User: The target is tRNA (adenine-N(1))-methyltransferase from Deinococcus.

Target sequence: MNLKSLEPRLQTVLEWVPNGVHADIGADHAYLLGNLLGQNRILRGIAVEKNQEPFELACKNLEKFGSRAEARLGDGLGPLAAGEVDSISICGMGAGLMVKILQAHPERVPDQVITQPNDSAEPMRRWAWERGFHVKQETLTLGFWHYPVLHFERKTGEDPSYAGLPLDVAFRFGPHLLKRKEPLLLDHVLQQQKRLTQLEGTGNPKVQRDLDCVRSALEILQK

Starting nanobody, numbered sequentially: QVQLVESGGGLVQAGGSLKVSCAASGRTFSTYDMAWFRQAPGKEREFVSGIKQDGGTDYADSVKGRFTISRDNTKNTVSLQMDSLKPEDTAVYYCAAVDSRPRIGGPEDYVDYWGQGTQVTVSS

Structure prediction before any mutation:
């Protein structure tokens, strides 16, 4: 099996994975784990796949790492034991599904969680807030698509990244992205304002709530 | 409204080249970013290449260096030149008109129009 260079979204995930034992949930070809192991960034890797065909491919792609790597067939965190891993990654799926995976076995979630949702990261940020995780870092990948990547760390106390921000706005758009006035976020929010303003005449209360949120974000981003 | 019609698919031997094209109808073509996706049997549709209305391009890692996307706003066409083709490039190739706003997240929220697709088959 030849290791491929990672897509920018997975390269970012790789850079944030801490040393230790790591599980990649929905590993897809196991390229992330292969690169982590090949660069000695982790001691041991576990690929979790729900379906038989991806599972068999992960097994094949991890063979050369011997006892440092294994694949497990199962749903989400199901094949992991509590305390077995130091970190997990969940990439390339919707944030709603990621939350469901994490909520199914909360005792099996390690202190370090790195995620790359395919859609809005808001459900992930709300999950972290409610479950005692801080947003340690977050970014948008560059390219034709700007995927969010988020690194959560279990930590006591109020998450300081949200300090001074309207909480619902920061859940939607990202506390670190707002504070650093991320240019990609500003462009995105300006376009959302344009679209929502065109829909305002429909009288839809959701449109008005979304527009209020967007206007609050713009006050922060353009300050 | 935009309608997208792909052409130029076919059978080619590994190592060969093929050019697929997408003709767009409608006055607003030049305001869209354009993209090519592909779907192999039993696989999910995946992004191949995109080109912004101002000419900026991007490619999936699996095709970088082998595929070249281009657009002609006066003819309302987008094309994908595919060189050094491999059997794993076999798929139905779809043209897509993509909302030009900054795309935070993946393609499902941003594609406004899909073409019908054109089959590309690469034999070994």
């Amino acid at each position: 099996m030849n290791l491929k260079s990672l897509e920018p979204r997975l390269q970012t995930v790789l850079e944030w994975v801490p040393n230790g034992v790591h599980a990649d949930i929905g590993a897809d070809h196991a390229y992330l784990l292969g690169n982590l192991l090949g660069q000695n960034r982790i001691l041991r890797g576990i690929a979790v796949e729900k379906n038989q065909e991806p599972f068999e491919l992960a097994c094949k792609n991890l063979e050369k790492f011997g006892s440092r790597a294994e694949a497990r067939l199962g749903d989400g965190l199901g094949p992991l034991a509590a305390g077995e891993v130091d970190s997990i990654s969940i990439c390339g799926m919707g944030a709603g599904l990621m939350v469901k995976i994490l909520q199914a076995h909360p005792e099996r979630v390690p202190d370090q969680v790195i995620t790359q949702p395919n859609d809005s990261a808001e459900p992930m940020r709300r999950w972290a807030w409610e479950r005692g995780f801080h947003v340690k870092q977050e970014t948008l990948t560059l390219g034709f698509w700007h995927y969010p990547v988020l690194h959560f760390e279990r930590k006591t106390g109020e998450d300081p990244s949200y300090a001074g921000l309207p909480l619902d706005v920061a859940f939607r758009f990202g506390p670190h992205l707002l504070k650093r006035k991320e240019p990609l976020l500003l462009d995105h929010v300006l376009q959302q304002q344009k679209r929502l303003t065109q829909l305002e005449g429909t009288g839809n209360p959701k449109v008005q709530r979304d527009l209020d949120c967007v206007r609050s974000a713009l006050e922060i981003l353009q300050k | 409204q935009v309608q997208l019609v792909e052409s130029g698919g076919g059978l080619v031997q590994a190592g060969g080249s093929l050019k697929v094209s997408c003709a767009a109808s409608g006055r607003t073509f030049s305001t869209y970013d354009m993209a090519w996706f592909r779907q192999a049997p039993g696989k999910e549709r995946e992004f191949v290449s995109g080109i912004k209305q101002d000419g900026g391009t991007d490619y999936a890692d699996s095709v970088k260096g082998r595929f070249t996307i281009s657009r002609d706003n006066t003819k309302n066409t987008v094309s994908l030149q595919m060189d050094s083709l491999k059997p794993e490039d076999t798929a139905v190739y779809y043209c897509a008109a993509v909302d030009s706003r900054p795309r935070i997240g993946g393609p499902e929220d941003y594609v406004d129009y899909w073409g019908q697709g054109t089959q590309v088959t690469v034999s070994s």

All structures and binding effects here come from computation rather than measurement.

Is the P102T variant a stronger binder?

Model: No, it is predicted to be weaker, so the baseline stays. Pro102, in the binder's CDR3, rests against the target's Asp187 and His188, and its backbone hydrogen-bonds to His188. Threonine yields no reliable pose, perhaps because proline's ring holds the loop in shape.

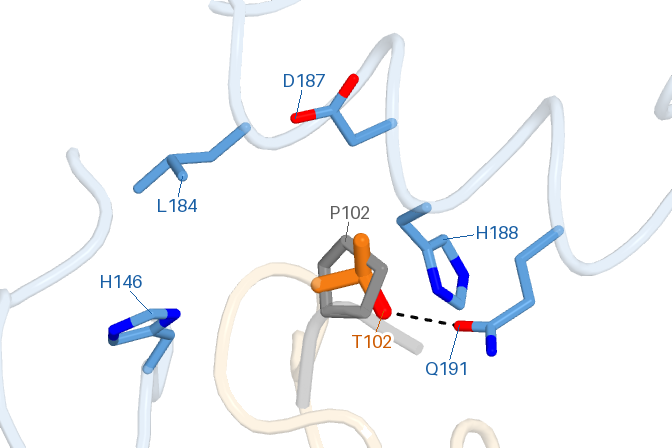
P102T beside the target's Asp187 and His188, with the old side chain gray, the new one orange and target residues blue. Here and below, any dashes link polar atoms that lie close in one sampled model; the description keeps to bonds found in a majority of the models.

User: What is your verdict on P107G: a help, a hindrance, or neither?

Model: A predicted help, and it becomes the baseline. The CDR3 proline lies against the target's Trp145, which glycine only grazes, and the binder's Val98 also loses that ring. However, the binder's Asp58 gains a hydrogen bond to the target's Tyr147, and its Lys86 a salt bridge to the target's Glu53. A more flexible loop may let the nanobody settle differently.

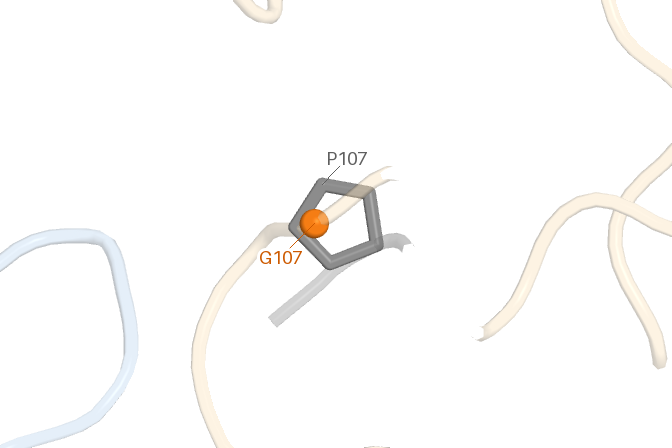
P107G, with the old binder laid onto the new pose and no target residue near enough to draw.

User: Explain what G50R/G105V does to binding.

Model: It greatly impairs predicted binding, and no dependable pose emerges. In the baseline, Gly50 in CDR2 brushes the target's Phe144, while Gly105 in CDR3 forms a backbone hydrogen bond with the target's His146. Either larger side chain could crowd the interface.

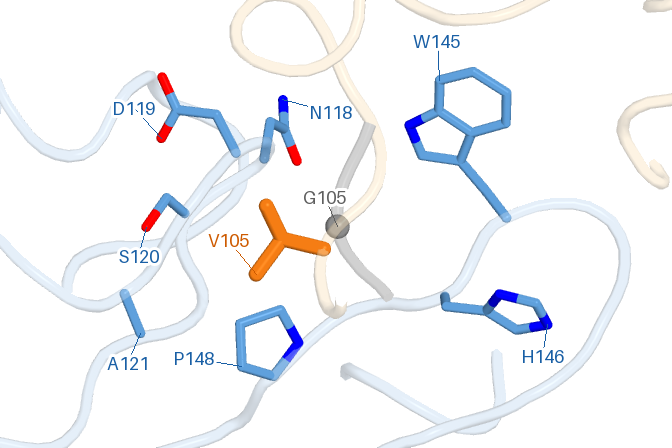
G105V near the target's Asn118, Trp145 and His146.

User: Does the A35S/G106N variant hold onto the target as well as the baseline?

Model: No, it is expected to hold less well. In CDR3, Asn106 keeps glycine's backbone bond to the target's Asn118 and adds packing there and on Trp145. But in CDR1, Ser35 gives up alanine's contact with the target's Phe144 and hardly reaches Trp145. The binder's Asp33 and Phe47 also lose Phe144, and its Phe37 loses Trp145. This looser aromatic packing may outweigh a new hydrogen bond from the binder's Lys52 to the Phe144 backbone.

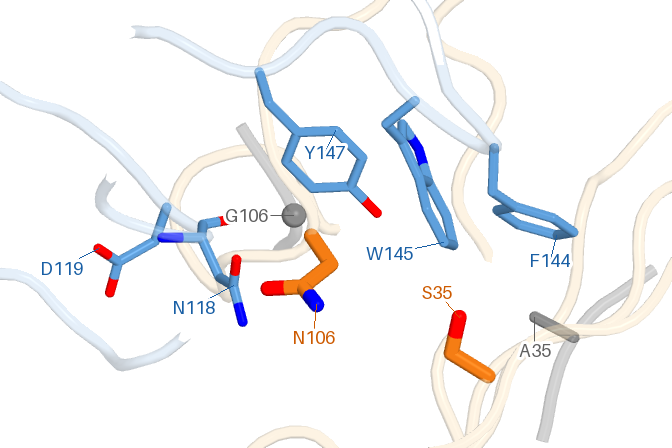
A35S/G106N with the target's Asn118, Phe144 and Trp145.

User: Consider G50L/I104K. Does it raise, lower, or preserve binding?

Model: It lowers predicted binding sharply, leaving no credible pose. Ile104 in CDR3 normally nestles against the target's Leu140, Leu185 and His188, a largely nonpolar patch that probably suits a charged lysine poorly. Leucine at binder position 50 might also crowd the target's Phe144.

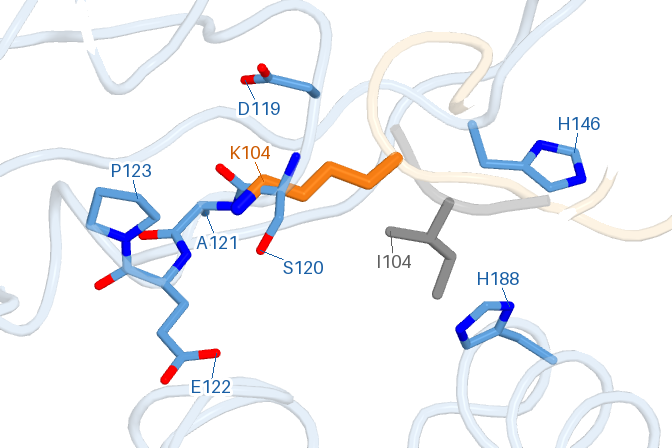
I104K laid onto the earlier pose, near the target's Asp119, His146 and His188.

User: Is the D33K/V98Q variant a stronger binder?

Model: No, it is modelled as far weaker, with no trustworthy pose. Asp33 in CDR1 and Val98 in CDR3 both touch the target's Phe144. Longer polar side chains may fit badly around that ring, though the effects of the substitutions cannot be separated.

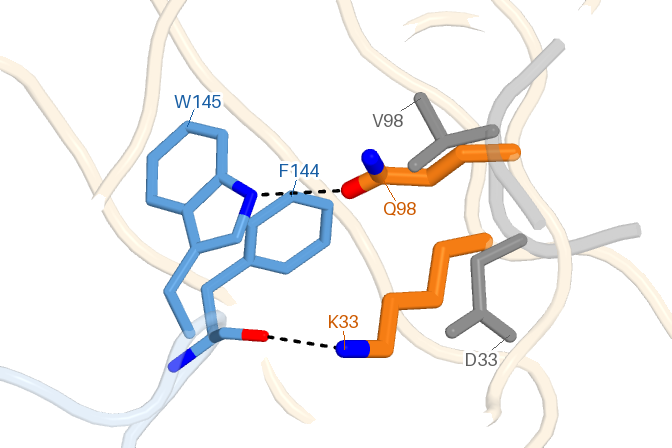
D33K/V98Q beside the target's Phe144 and Trp145.

User: Is R103S a help, a hindrance, or neither?

Model: A hindrance, in the prediction. Arg103 in CDR3 lies along the target's Phe144 and Trp145, hydrogen-bonds to the Phe144 backbone, and pairs backbone to backbone with His146. Serine keeps Trp145 and His146 but loses Phe144, and the binder's Lys52 loses its bond to the target's Gly143 backbone. New packing by the binder's Val98 and Pro102 apparently cannot replace arginine's reach.

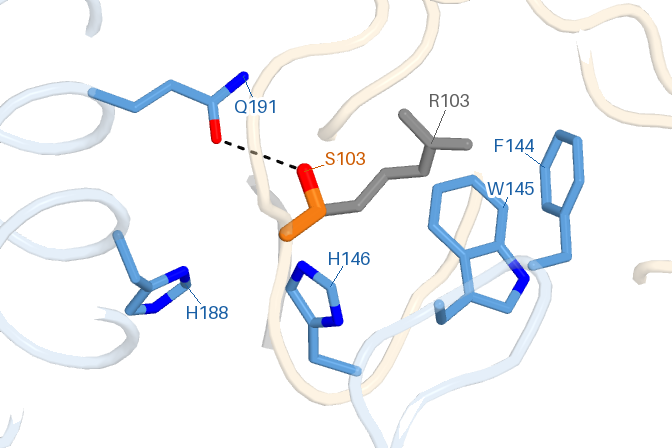
R103S with the target's Phe144, Trp145 and His146.

User: Explain what D99Y/G105L does to binding.

Model: It severely impairs computed binding, and the pose becomes unreliable. Asp99 in CDR3 scarcely meets the target's Gln191, whereas Gly105 bonds directly to the backbone of the target's His146. Crowding at 105 is the likelier cause, although tyrosine is not tested alone.

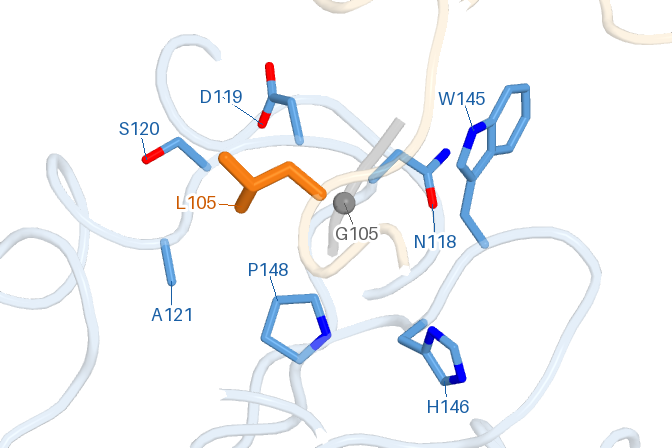
G105L near the target's Asn118, Trp145 and His146.

User: Does the D58S variant hold on as well as the baseline?

Model: No, its predicted hold is much poorer, without a convincing pose. Asp58 in CDR2 packs against the target's Phe144 and hydrogen-bonds to both its backbone and Tyr147. Serine removes a like-charge encounter with the target's Glu7, but is probably too short to maintain those bonds.

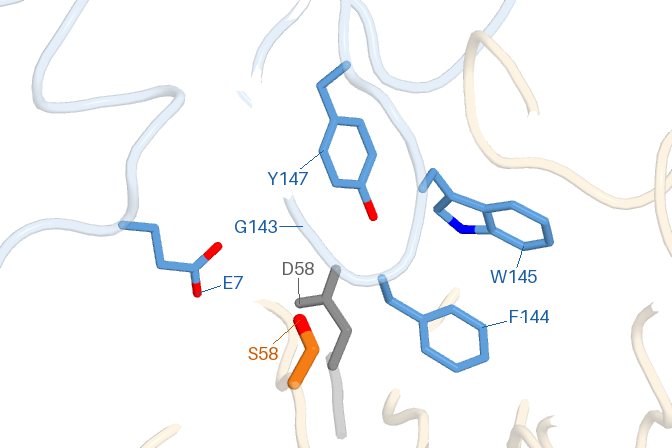
D58S with the target's Glu7, Phe144 and Tyr147.

User: Consider R103N. Does it raise, lower, or preserve binding?

Model: It lowers it in the model. Like serine, asparagine retains the target's Trp145 and His146 but loses Phe144, with the same added packing by the binder's Val98 and Pro102. The binder's Lys52 and Lys86 also lose their links to the target's Gly143 and Glu53. Being polar seems insufficient to stand in for arginine.

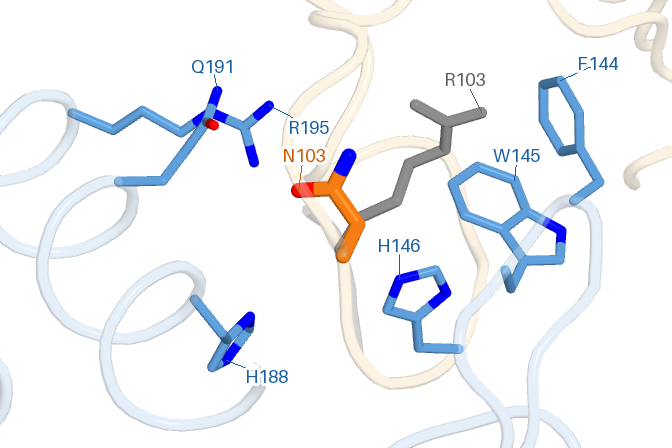
R103N with the target's Phe144, Trp145 and His146.

User: Is the R103N/G105H variant a stronger binder?

Model: No, it is predicted to be much weaker. With no reliable pose, the backbone bonds from both positions to the target's His146 are in doubt. R103N alone is milder and keeps a pose, so histidine appears to add the damage, consistent with little room at 105.

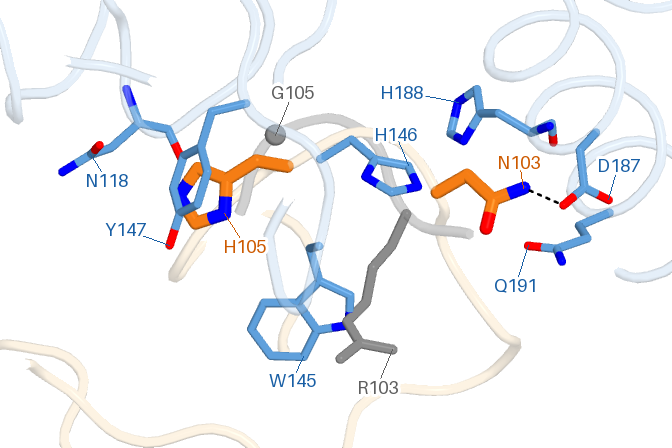
R103N/G105H near the target's Trp145, His146 and His188.

User: What is the verdict on R103Y: help, hindrance, or neither?

Model: A predicted hindrance. The pose shifts, and Tyr103 keeps the backbone pairing with the target's His146 but loses arginine's contacts with Phe144 and Trp145. Its backbone now bonds to the target's His188, and the binder's Lys52 bonds to the Phe144 backbone. A rigid ring seems no better a replacement for the long, flexible, charged arginine than the short side chains are.

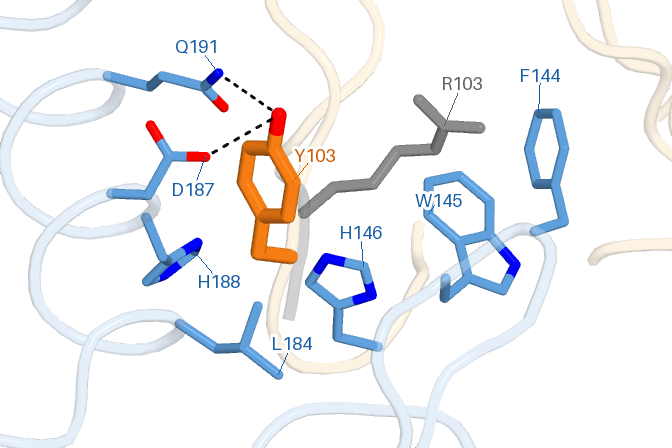
R103Y among the target's Phe144, Trp145, His146 and His188.

User: Explain what I104A does to binding.

Model: It impairs modelled binding heavily, and no dependable pose remains. Alanine is probably too small to fill isoleucine's place against the target's Leu140, Leu185 and His188. As a lone substitution, it points to Ile104 as a hydrophobic anchor.

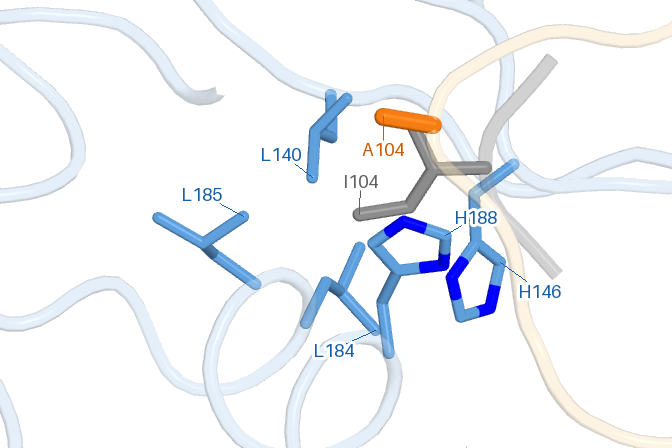
I104A facing the target's Leu140, Leu185 and His188.

User: Does the G106A/Y110N variant hold on as well as the baseline?

Model: Yes, it is predicted to hold even better, and it becomes the baseline. Ala106 keeps the backbone bond to the target's Asn118 and adds a methyl group against Trp145. Also in CDR3, Asn110 retains tyrosine's contact with Trp145 but trades packing on the target's His188 for a hydrogen bond to Gln192. Either substitution could be responsible.

The binder's Val98 regains Trp145, and its Pro102 reaches the target's Leu184. Its Lys52 loses the target's Gly143, and its Arg103 leaves Phe144 for the target's Gln191, so arginine's value apparently goes beyond its bond to Phe144.

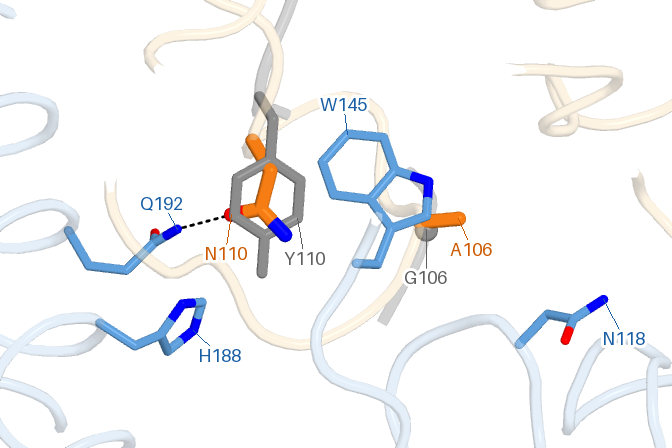
G106A/Y110N with the target's Asn118, Trp145, His188 and Gln192.

User: Consider D33N/D99E. Does it raise, lower, or preserve binding?

Model: It raises predicted binding, and this variant is the new baseline. Asn33 touches the target's Phe144 as aspartate does, and neither Asp99 nor Glu99 has a lasting target contact. The contacts do not explain the gain.

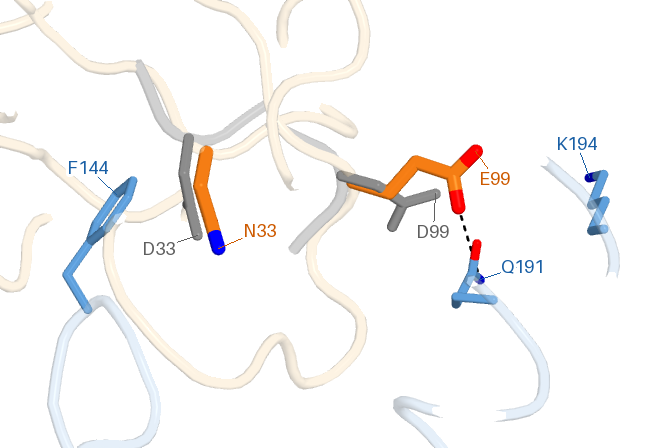
D33N/D99E with the target's Phe144, Gln191 and Lys194.

User: Is the A106G/N110Y variant a stronger binder?

Model: No, it is computed to be far weaker, so the baseline stands. Gly106 keeps the backbone bond to the target's Asn118, but both positions lose Trp145. Tyr110 packs against the target's His188 and Gln192 without asparagine's hydrogen bond, and the binder's Pro102 loses the target's Leu184. This reversal supports Ala106 and Asn110 as a pair, without separating their roles.

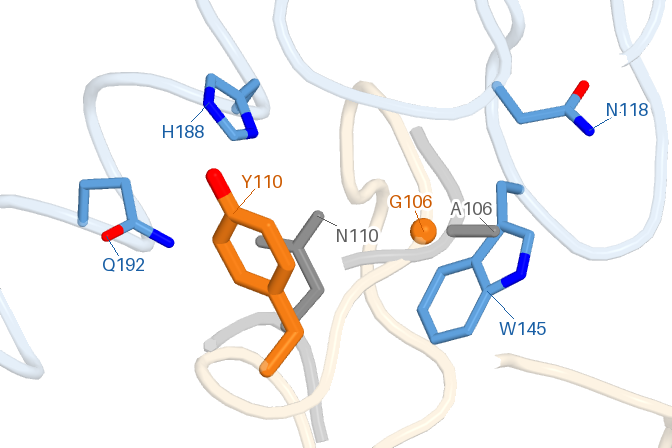
A106G/N110Y with the target's Asn118, Trp145, His188 and Gln192.

User: Which design is best overall, and what does this target want?

Model: The best carries D33N/D99E/G106A/P107G/Y110N. It is predicted to bind far better than the starting nanobody, with moderate confidence in the modelled interface.

Final sequence: QVQLVESGGGLVQAGGSLKVSCAASGRTFSTYNMAWFRQAPGKEREFVSGIKQDGGTDYADSVKGRFTISRDNTKNTVSLQMDSLKPEDTAVYYCAAVESRPRIGAGEDNVDYWGQGTQVTVSS

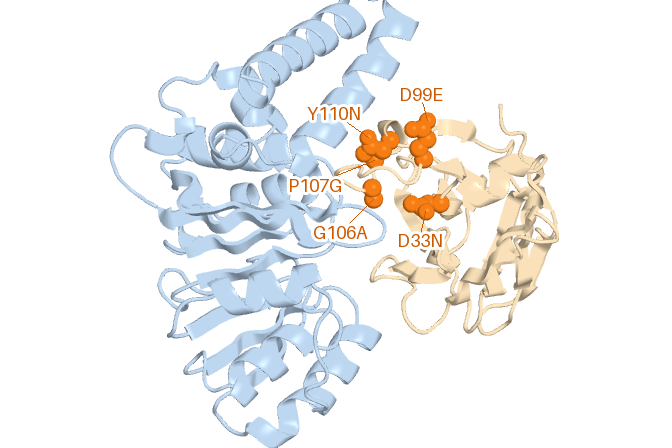
The final complex, with the target pale blue, the binder pale orange and side chains that differ from the start as orange spheres.

The predictions favor a close fit around the target's Phe144 and Trp145, supplied by the binder's Asn33, Ala35, Phe37, Phe47, Lys52, Val98 and Ala106. They favor aspartate at binder position 58, bonding to the target's Tyr147, and a sizeable hydrophobic side chain, isoleucine, at 104 against the target's Leu140, Leu185 and His188.

In CDR3, they favor backbone bonds from Arg103 and Gly105 to the target's His146, and from Ala106 to its Asn118. Proline is preferred at 102, arginine at 103 and glycine at 107, with the Ala106 and Asn110 pair touching the target's Trp145 and Asn110 bonding to its Gln192.

They argue against shortening the binder's Asp58 or Ile104, or replacing its Pro102 or Arg103. Bulky residues at 50 or 105, lysine at 104, and the A35S/G106N and D33K/V98Q pairs also look best avoided, though that evidence comes only from combined substitutions.